Swaps in an antibody Fv against UPF0237 protein E7317_01275

The target is UPF0237 protein E7317_01275 from Clostridia, possibly a single domain of it: MNEQKKAVVSILGADRKGIIAAVTRVLYEYDVNILDISQTIVSGLFSMILIADISSEHCVFEELKNSLTALGEKLNVQIRIQRSEIFEAMHQI

The starting Fv, with each chain numbered sequentially, is: VH: QVQLVQSGAEVKKPGSSVKVSCKASGYTFTNGLTHWVRQAPGQGLEWMGWIRASNGDTQYNEKFKGRVTITADKSTSTAYMELSSLRSEDTAVYYCARYYDGKEYWGQGTTVTVSS VL: DIQMTQSPSSLSASVGDRVTITCKASQNILGLLAWYQQKPGKAPKSLISSFGELQSGVPSRFSGSGSGTDFTLTISSLQPEDFATYFCQQLREVRWTFGQGTKVEIK

All structures and outcomes here are computed, and none has been measured in an experiment.

Trial 1. Heavy-chain Arg52, in CDR-H2, hydrogen-bonds to the backbone of target Glu29 and His58 and lies against Tyr30. Light-chain Glu93, in CDR-L3, rests on target Asn33. With the starting design as the baseline, what do heavy-chain p.Arg52Tyr and light-chain p.Glu93Pro do together? Result: The pair is predicted to impair binding greatly, and the baseline stays. No dependable pose emerges. Tyrosine may be unable to replace arginine's hydrogen bonds, and proline may distort its loop, but the two effects cannot be separated.

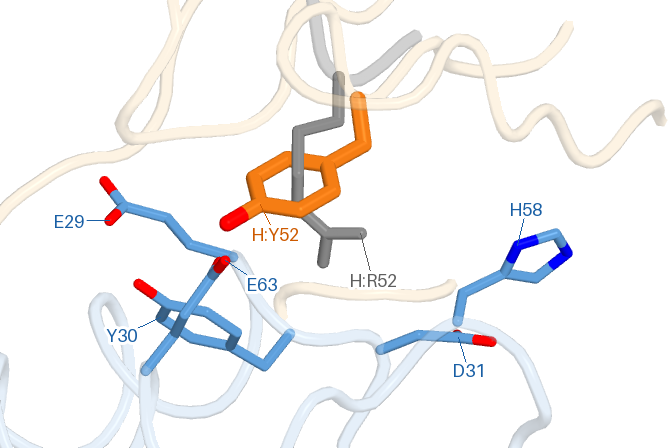
Heavy-chain p.Arg52Tyr is overlaid on the earlier pose near target Glu29, Tyr30 and His58, with the old side chain gray, the new one orange and target residues blue. Only one of the repeated predictions is pictured each time, with dashes for its possible hydrogen bonds; the discussion ignores those that don't recur across predictions.

Trial 2. Light-chain Leu30, in CDR-L1, touches Ile34 and Asp36 on a target strand. Light-chain Glu53, in CDR-L2, hydrogen-bonds to the backbone of target Gly18. How does the design fare with p.Leu30Phe and p.Glu53Val? Result: It comes out far ahead in the prediction and becomes the baseline. Phe30 lies across target Ile34, Leu35 and Ile37, while Val53 only grazes Gly18 and Ala21. The pose shifts: light-chain Leu32 and Phe51 reach target Thr24, and light-chain Trp96 hydrogen-bonds to Tyr28. In exchange, heavy-chain Trp50 leaves target Asp31, light-chain Phe51 leaves Ile37, and light-chain Leu91 loses its backbone hydrogen bond to Tyr28. A broad ring plausibly suits the hydrophobic strand, though either swap could drive the gain.

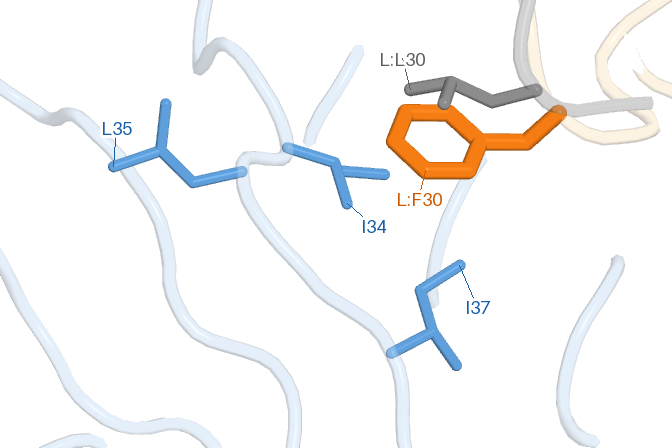
Light-chain p.Leu30Phe is shown with target Ile34, Leu35 and Ile37, the old binder overlaid on the new pose.

Trial 3. In CDR-H2, heavy-chain Trp50 and Asp57 both press against His58 in a target loop, and Asp57 also hydrogen-bonds to it. What follows from p.Trp50Tyr with p.Asp57Thr? Result: The variant is expected to be a weaker binder and is set aside. Tyr50 meets target Asp31 instead and hydrogen-bonds to it, while Thr57 touches His58 without a hydrogen bond. Light-chain Glu93 and Val94 gain contact with target Asn33, and light-chain Phe51 loses Thr24. The new contacts may not repay the looser hold on His58.

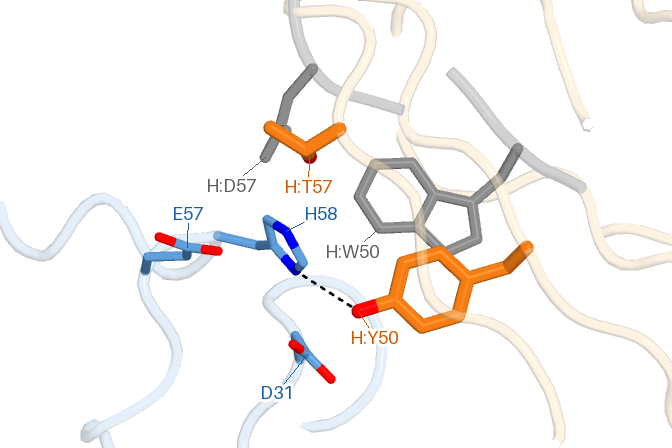
Heavy-chain p.Trp50Tyr and p.Asp57Thr are shown with target Asp31, Glu57 and His58.

Trial 4. Heavy-chain Trp50 leans on target His58, which heavy-chain Gln59, also in CDR-H2, only brushes. What is the effect of p.Trp50His with p.Gln59Tyr? Result: Predicted binding is essentially unchanged, so the baseline stands. His50 has no lasting target contact, Tyr59 settles against His58, and light-chain Val94 loses target Tyr28. One aromatic ring may be standing in for another beside the histidine.

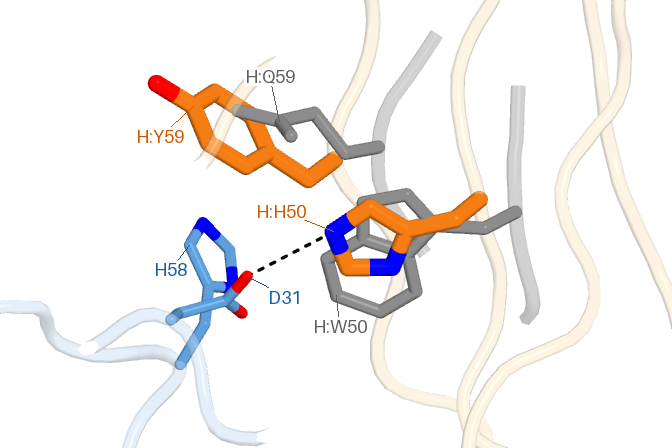
Heavy-chain p.Trp50His and p.Gln59Tyr are shown with target Asp31 and His58.

Trial 5. Light-chain Leu32, in CDR-L1, touches target Thr24 and Ile34. Light-chain Arg92, in CDR-L3, hydrogen-bonds to target Asn33 and the backbone of Ile34. How do p.Leu32His and p.Arg92Tyr affect the design? Result: The combination is computed to be highly unfavorable and is dropped. The model finds no reliable arrangement of the complex. Histidine may be too polar for the leucine's place, or tyrosine too rigid to reach the strand as arginine does.

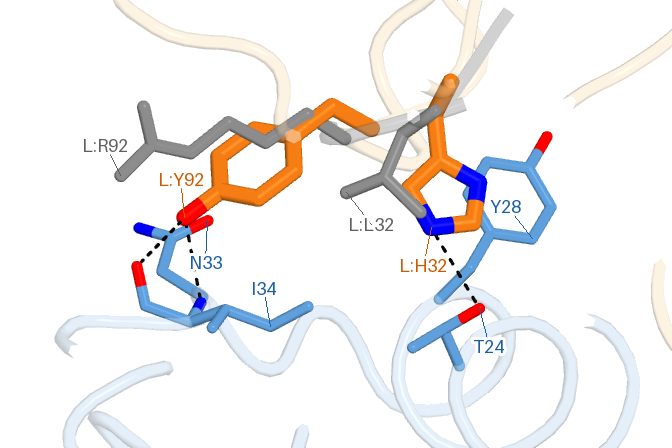
Light-chain p.Leu32His and p.Arg92Tyr are shown with target Thr24, Tyr28, Asn33 and Ile34.

Trial 6. Heavy-chain Asp57 hydrogen-bonds to target His58, and light-chain Leu91, in CDR-L3, sits against Tyr28 on a target helix. What happens with heavy-chain p.Asp57Asn and light-chain p.Leu91Val? Result: The variant falls far behind in the prediction, leaving the baseline in place. Asn57 now only skims His58, and Val91 only skims Tyr28. Although both swaps are chemically conservative, asparagine lacks the charge that may hold the histidine, and valine has less reach than leucine. Either could be responsible.

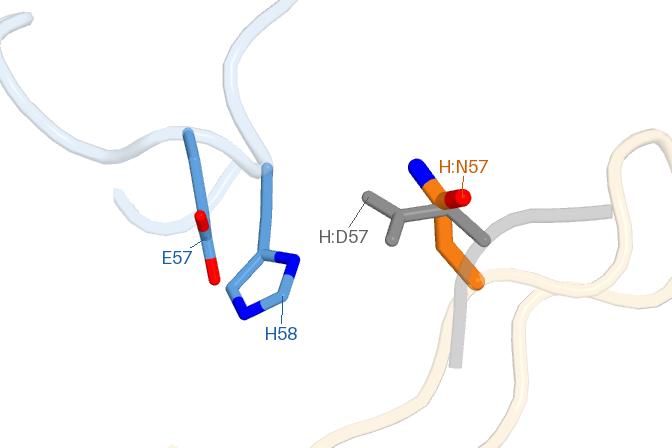
Heavy-chain p.Asp57Asn is shown with target Glu57 and His58.

Trial 7. Light-chain Phe51, in CDR-L2, covers Ile20, Ala21 and Thr24 on the target helix, while light-chain Leu91 meets Tyr28 farther along it. What comes of p.Phe51Leu with p.Leu91Thr? Result: A much weaker binder is expected, and neither swap is kept. No trustworthy pose is found. Both side chains shrink, which probably leaves the helix less well covered. As in trial 6, a short, beta-branched residue at light-chain 91 accompanies a loss, but its own share is unknown.

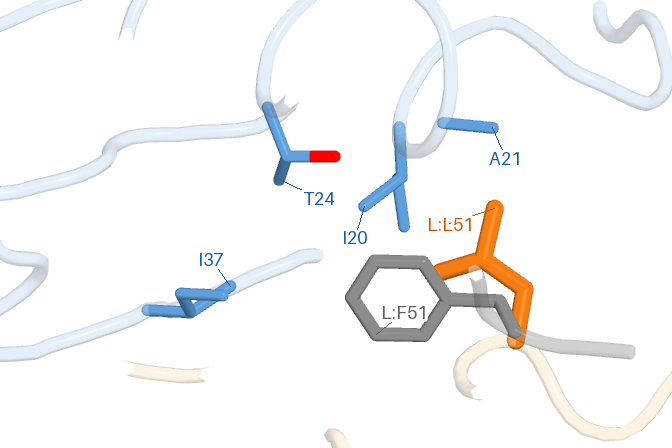
Light-chain p.Phe51Leu is shown with target Ile20, Ala21, Thr24 and Ile37.

Trial 8. In CDR-L3, light-chain Arg92 hydrogen-bonds to target Asn33 and the Ile34 backbone, and light-chain Trp96 hydrogen-bonds to target Tyr28. What do p.Arg92Trp and p.Trp96Phe do? Result: They are predicted to impair binding severely, and the baseline holds. The complex has no well-defined pose. Together with trial 5, this suggests that a bulky ring at light-chain 92 fits poorly against the strand. Phenylalanine also cannot hydrogen-bond as Trp96 does, though this trial cannot say whether that matters.

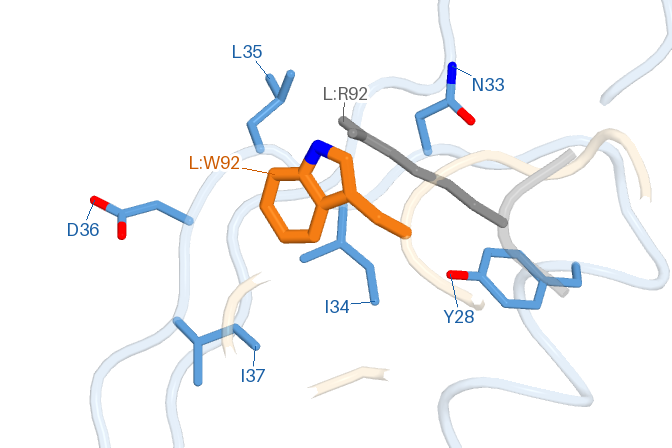
Light-chain p.Arg92Trp is shown with target Tyr28 and the strand from Asn33 to Ile37.

Trial 9. In the baseline, light-chain Glu93 makes only glancing contact with target Tyr28. What does p.Glu93Ser do by itself? Result: This single swap is computed to be strongly unfavorable and is not carried forward. The model cannot place the binder with any assurance. The old contacts do not explain so large a loss. Glutamate may help shape CDR-L3 or balance nearby charge, which would also fit the outcome with proline in trial 1.

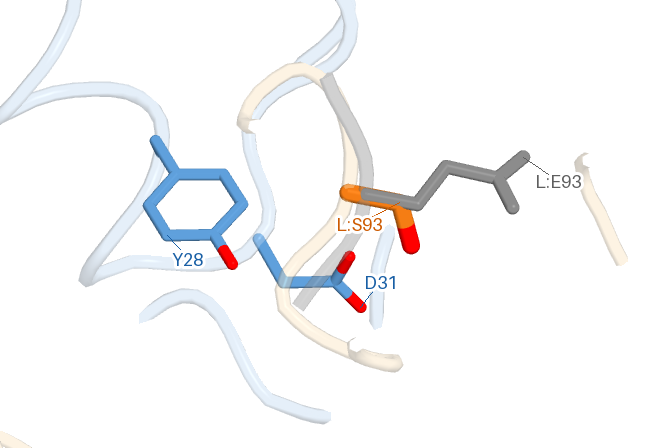
Light-chain p.Glu93Ser is overlaid on the earlier pose near target Tyr28 and Asp31.

Trial 10. Heavy-chain Asn55, in CDR-H2, just grazes Val60 in a target loop. How does p.Asn55Leu compare with the baseline? Result: It comes out far behind in the prediction and is discarded. Leu55 finds no stable partner on the target. Heavy-chain Arg52 loses target Tyr30 and light-chain Phe51 loses Thr24, while heavy-chain Trp50 gains Asp31 and light-chain Glu93 gains Asn33. Asparagine often stabilizes tight turns, so the cause may be a change in loop shape that spreads across the interface.

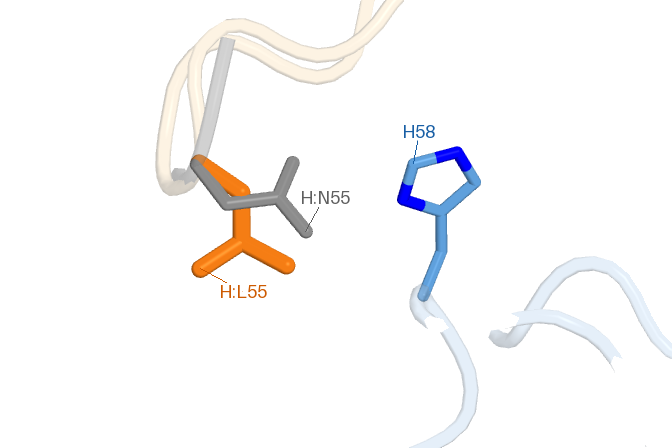
Heavy-chain p.Asn55Leu is shown with target His58, the old binder overlaid on the new pose.

Trial 11. Heavy-chain Gln59 lightly touches target His58, and heavy-chain Asp101, in CDR-H3, forms a salt bridge with target Lys74. What is the outcome of p.Gln59Asn with p.Asp101Tyr? Result: Predicted binding is greatly impaired, so the baseline remains. Neither new residue keeps a persistent target contact, and light-chain Phe51 slips off Thr24. Losing the salt bridge is the likelier cause, since tyrosine has no negative charge to offer the lysine, but the swaps are not tested apart.

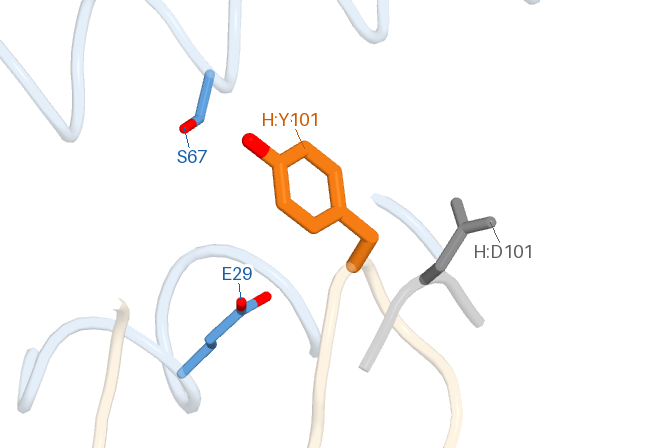
Heavy-chain p.Asp101Tyr is shown with target Glu29 and Ser67, the old binder overlaid on the new pose.

Trial 12. Heavy-chain Asp57 touches and hydrogen-bonds to target His58, while light-chain Val53 sits at the fringe of target Gly18 and Ala21. What about heavy-chain p.Asp57Leu with light-chain p.Val53Ala? Result: This design is expected to be a far weaker binder and is not adopted. Leu57 touches His58 but cannot hydrogen-bond through its side chain, and Ala53 stays at the fringe. Light-chain Ser50 gains target Ala21, light-chain Phe51 trades Thr24 for Ile37, and light-chain Phe30 loses Ile34. Threonine, asparagine and leucine at heavy-chain 57 all lose the His58 hydrogen bond, which points to a preference for aspartate, although each comes with a second swap.

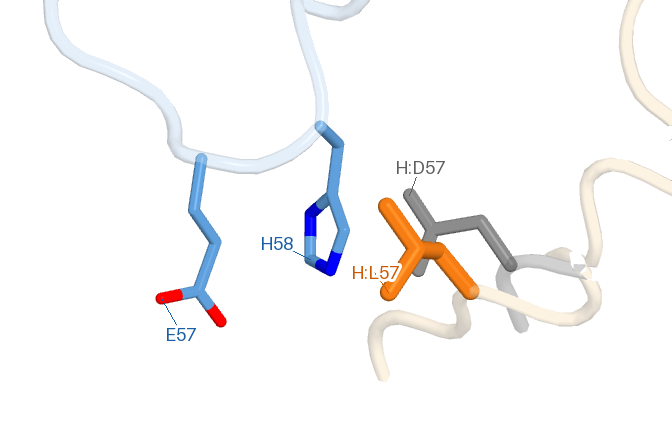
Heavy-chain p.Asp57Leu is shown with target Glu57 and His58.

Trial 13. Heavy-chain Gly32, in CDR-H1, has only marginal contact with Glu29 on the target helix. What does p.Gly32His do? Result: The swap is predicted to improve binding and joins the baseline. His32 rests against Glu29, with no other contacts gained or lost. A polar ring probably fills space that glycine leaves empty beside the acidic side chain.

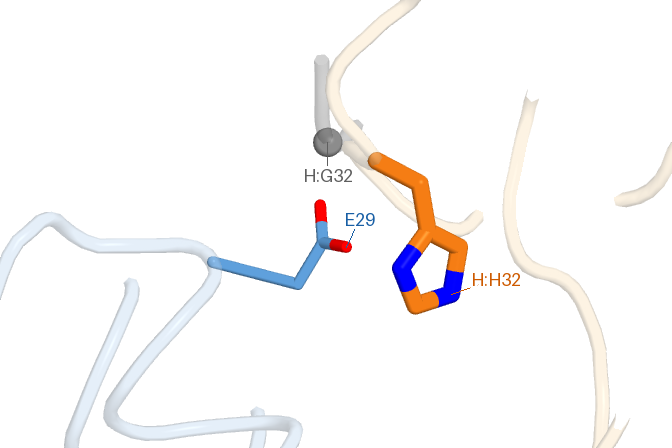
Heavy-chain p.Gly32His is shown with target Glu29.

Trial 14. Heavy-chain Leu33, in CDR-H1, lies against target Glu29 and hydrogen-bonds to it through its own backbone. How does p.Leu33Lys fare? Result: It is computed to be unfavorable, and leucine stays. Lys33 forms a salt bridge with target Asp31, as does heavy-chain Arg52, but position 33 loses its hold on Glu29. Heavy-chain His32 also leaves Glu29, Arg52 leaves Tyr30 and light-chain Phe30 leaves Ile34, although heavy-chain Tyr99 gains Glu29 and light-chain Leu32 gains Ile34. The new charge pairs apparently do not make up for the disturbed fit.

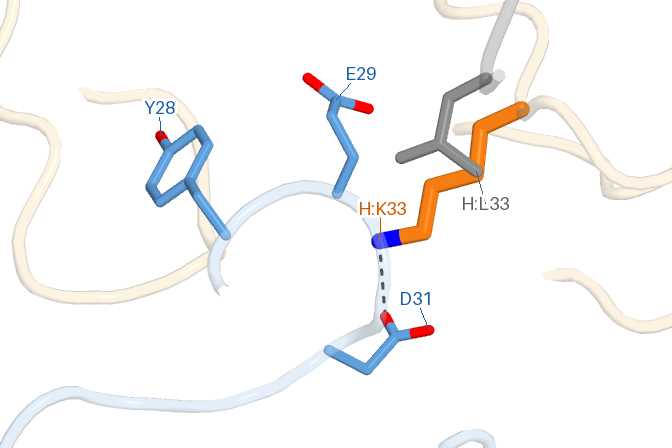
Heavy-chain p.Leu33Lys is shown with target Tyr28, Glu29 and Asp31.

Trial 15. Light-chain Arg92 hydrogen-bonds to target Asn33 and the Ile34 backbone, and light-chain Trp96 to target Tyr28. What do p.Arg92Lys and p.Trp96Ala bring? Result: The pair comes out ahead in the prediction and becomes the baseline. Lys92 keeps the hydrogen bond to Asn33 but not to Ile34, Ala96 has no regular target contact, and heavy-chain His32 loses Glu29. These losses do not explain the gain, and neither swap can be credited alone. Lysine does preserve a flexible, positive side chain, unlike the rings of trials 5 and 8, and the Trp96 hydrogen bond seems dispensable here.

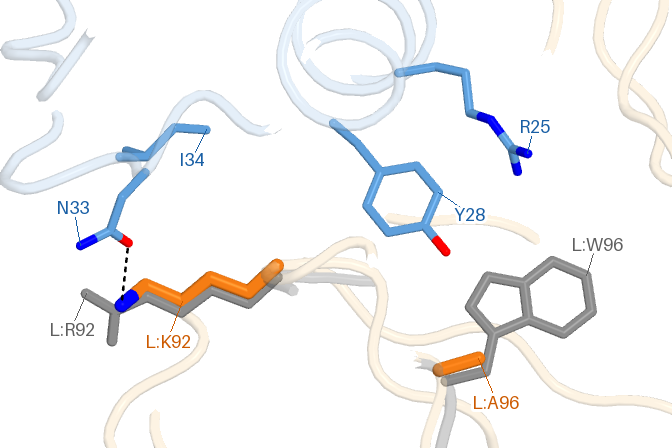
Light-chain p.Arg92Lys and p.Trp96Ala are shown with target Arg25, Tyr28, Asn33 and Ile34.

The best design is that of trial 15, which has a confidently modelled interface and is expected to be a far stronger binder than the start. It carries heavy-chain p.Gly32His and light-chain p.Leu30Phe, p.Glu53Val, p.Arg92Lys and p.Trp96Ala.

Its sequence is: VH: QVQLVQSGAEVKKPGSSVKVSCKASGYTFTNHLTHWVRQAPGQGLEWMGWIRASNGDTQYNEKFKGRVTITADKSTSTAYMELSSLRSEDTAVYYCARYYDGKEYWGQGTTVTVSS VL: DIQMTQSPSSLSASVGDRVTITCKASQNIFGLLAWYQQKPGKAPKSLISSFGVLQSGVPSRFSGSGSGTDFTLTISSLQPEDFATYFCQQLKEVRATFGQGTKVEIK

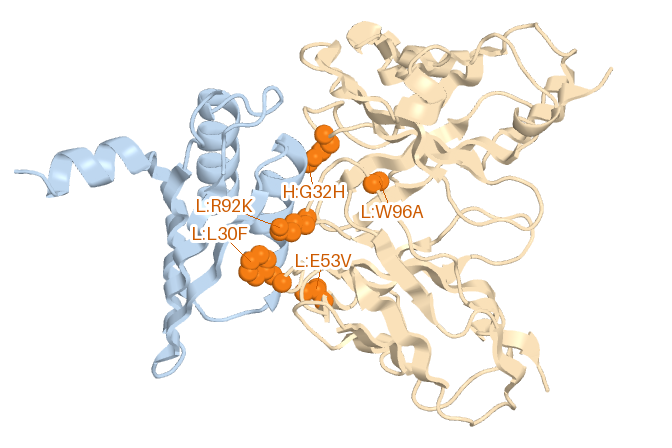
The whole final complex is shown with the target pale blue, the binder pale orange and the side chains that differ from the start as orange spheres.

Against this target, the predictions favor hydrophobic cover of the helix and the neighboring strand. Light-chain Phe30 spans target Ile34 to Ile37, light-chain Phe51 and Leu32 cover the helix around Thr24, and light-chain Leu91 and Val94 meet Tyr28. A flexible, positive residue at light-chain 92 supplies a hydrogen bond to target Asn33.

On the heavy chain, they favor Leu33 against target Glu29, histidine over glycine at 32, and Arg52 hydrogen-bonding to the target backbone. Target His58 appears to want Asp57 and an aromatic neighbor such as Trp50. Acidic heavy-chain Asp101 and Glu104 pair with target Lys74 and Arg25, and heavy-chain Tyr99 also lies against Arg25, although positions 99 and 104 are never varied.

The clearest swaps to avoid, each computed to be unfavorable by itself, are light-chain p.Glu93Ser and heavy-chain p.Asn55Leu and p.Leu33Lys. Paired swaps argue more tentatively against rings at light-chain 92, smaller residues at light-chain 51 and 91, histidine at light-chain 32, and removing the charge at heavy-chain 52, 57 or 101. In these predictions, a residue with little target contact is not necessarily free to change, and a new salt bridge does not guarantee a gain.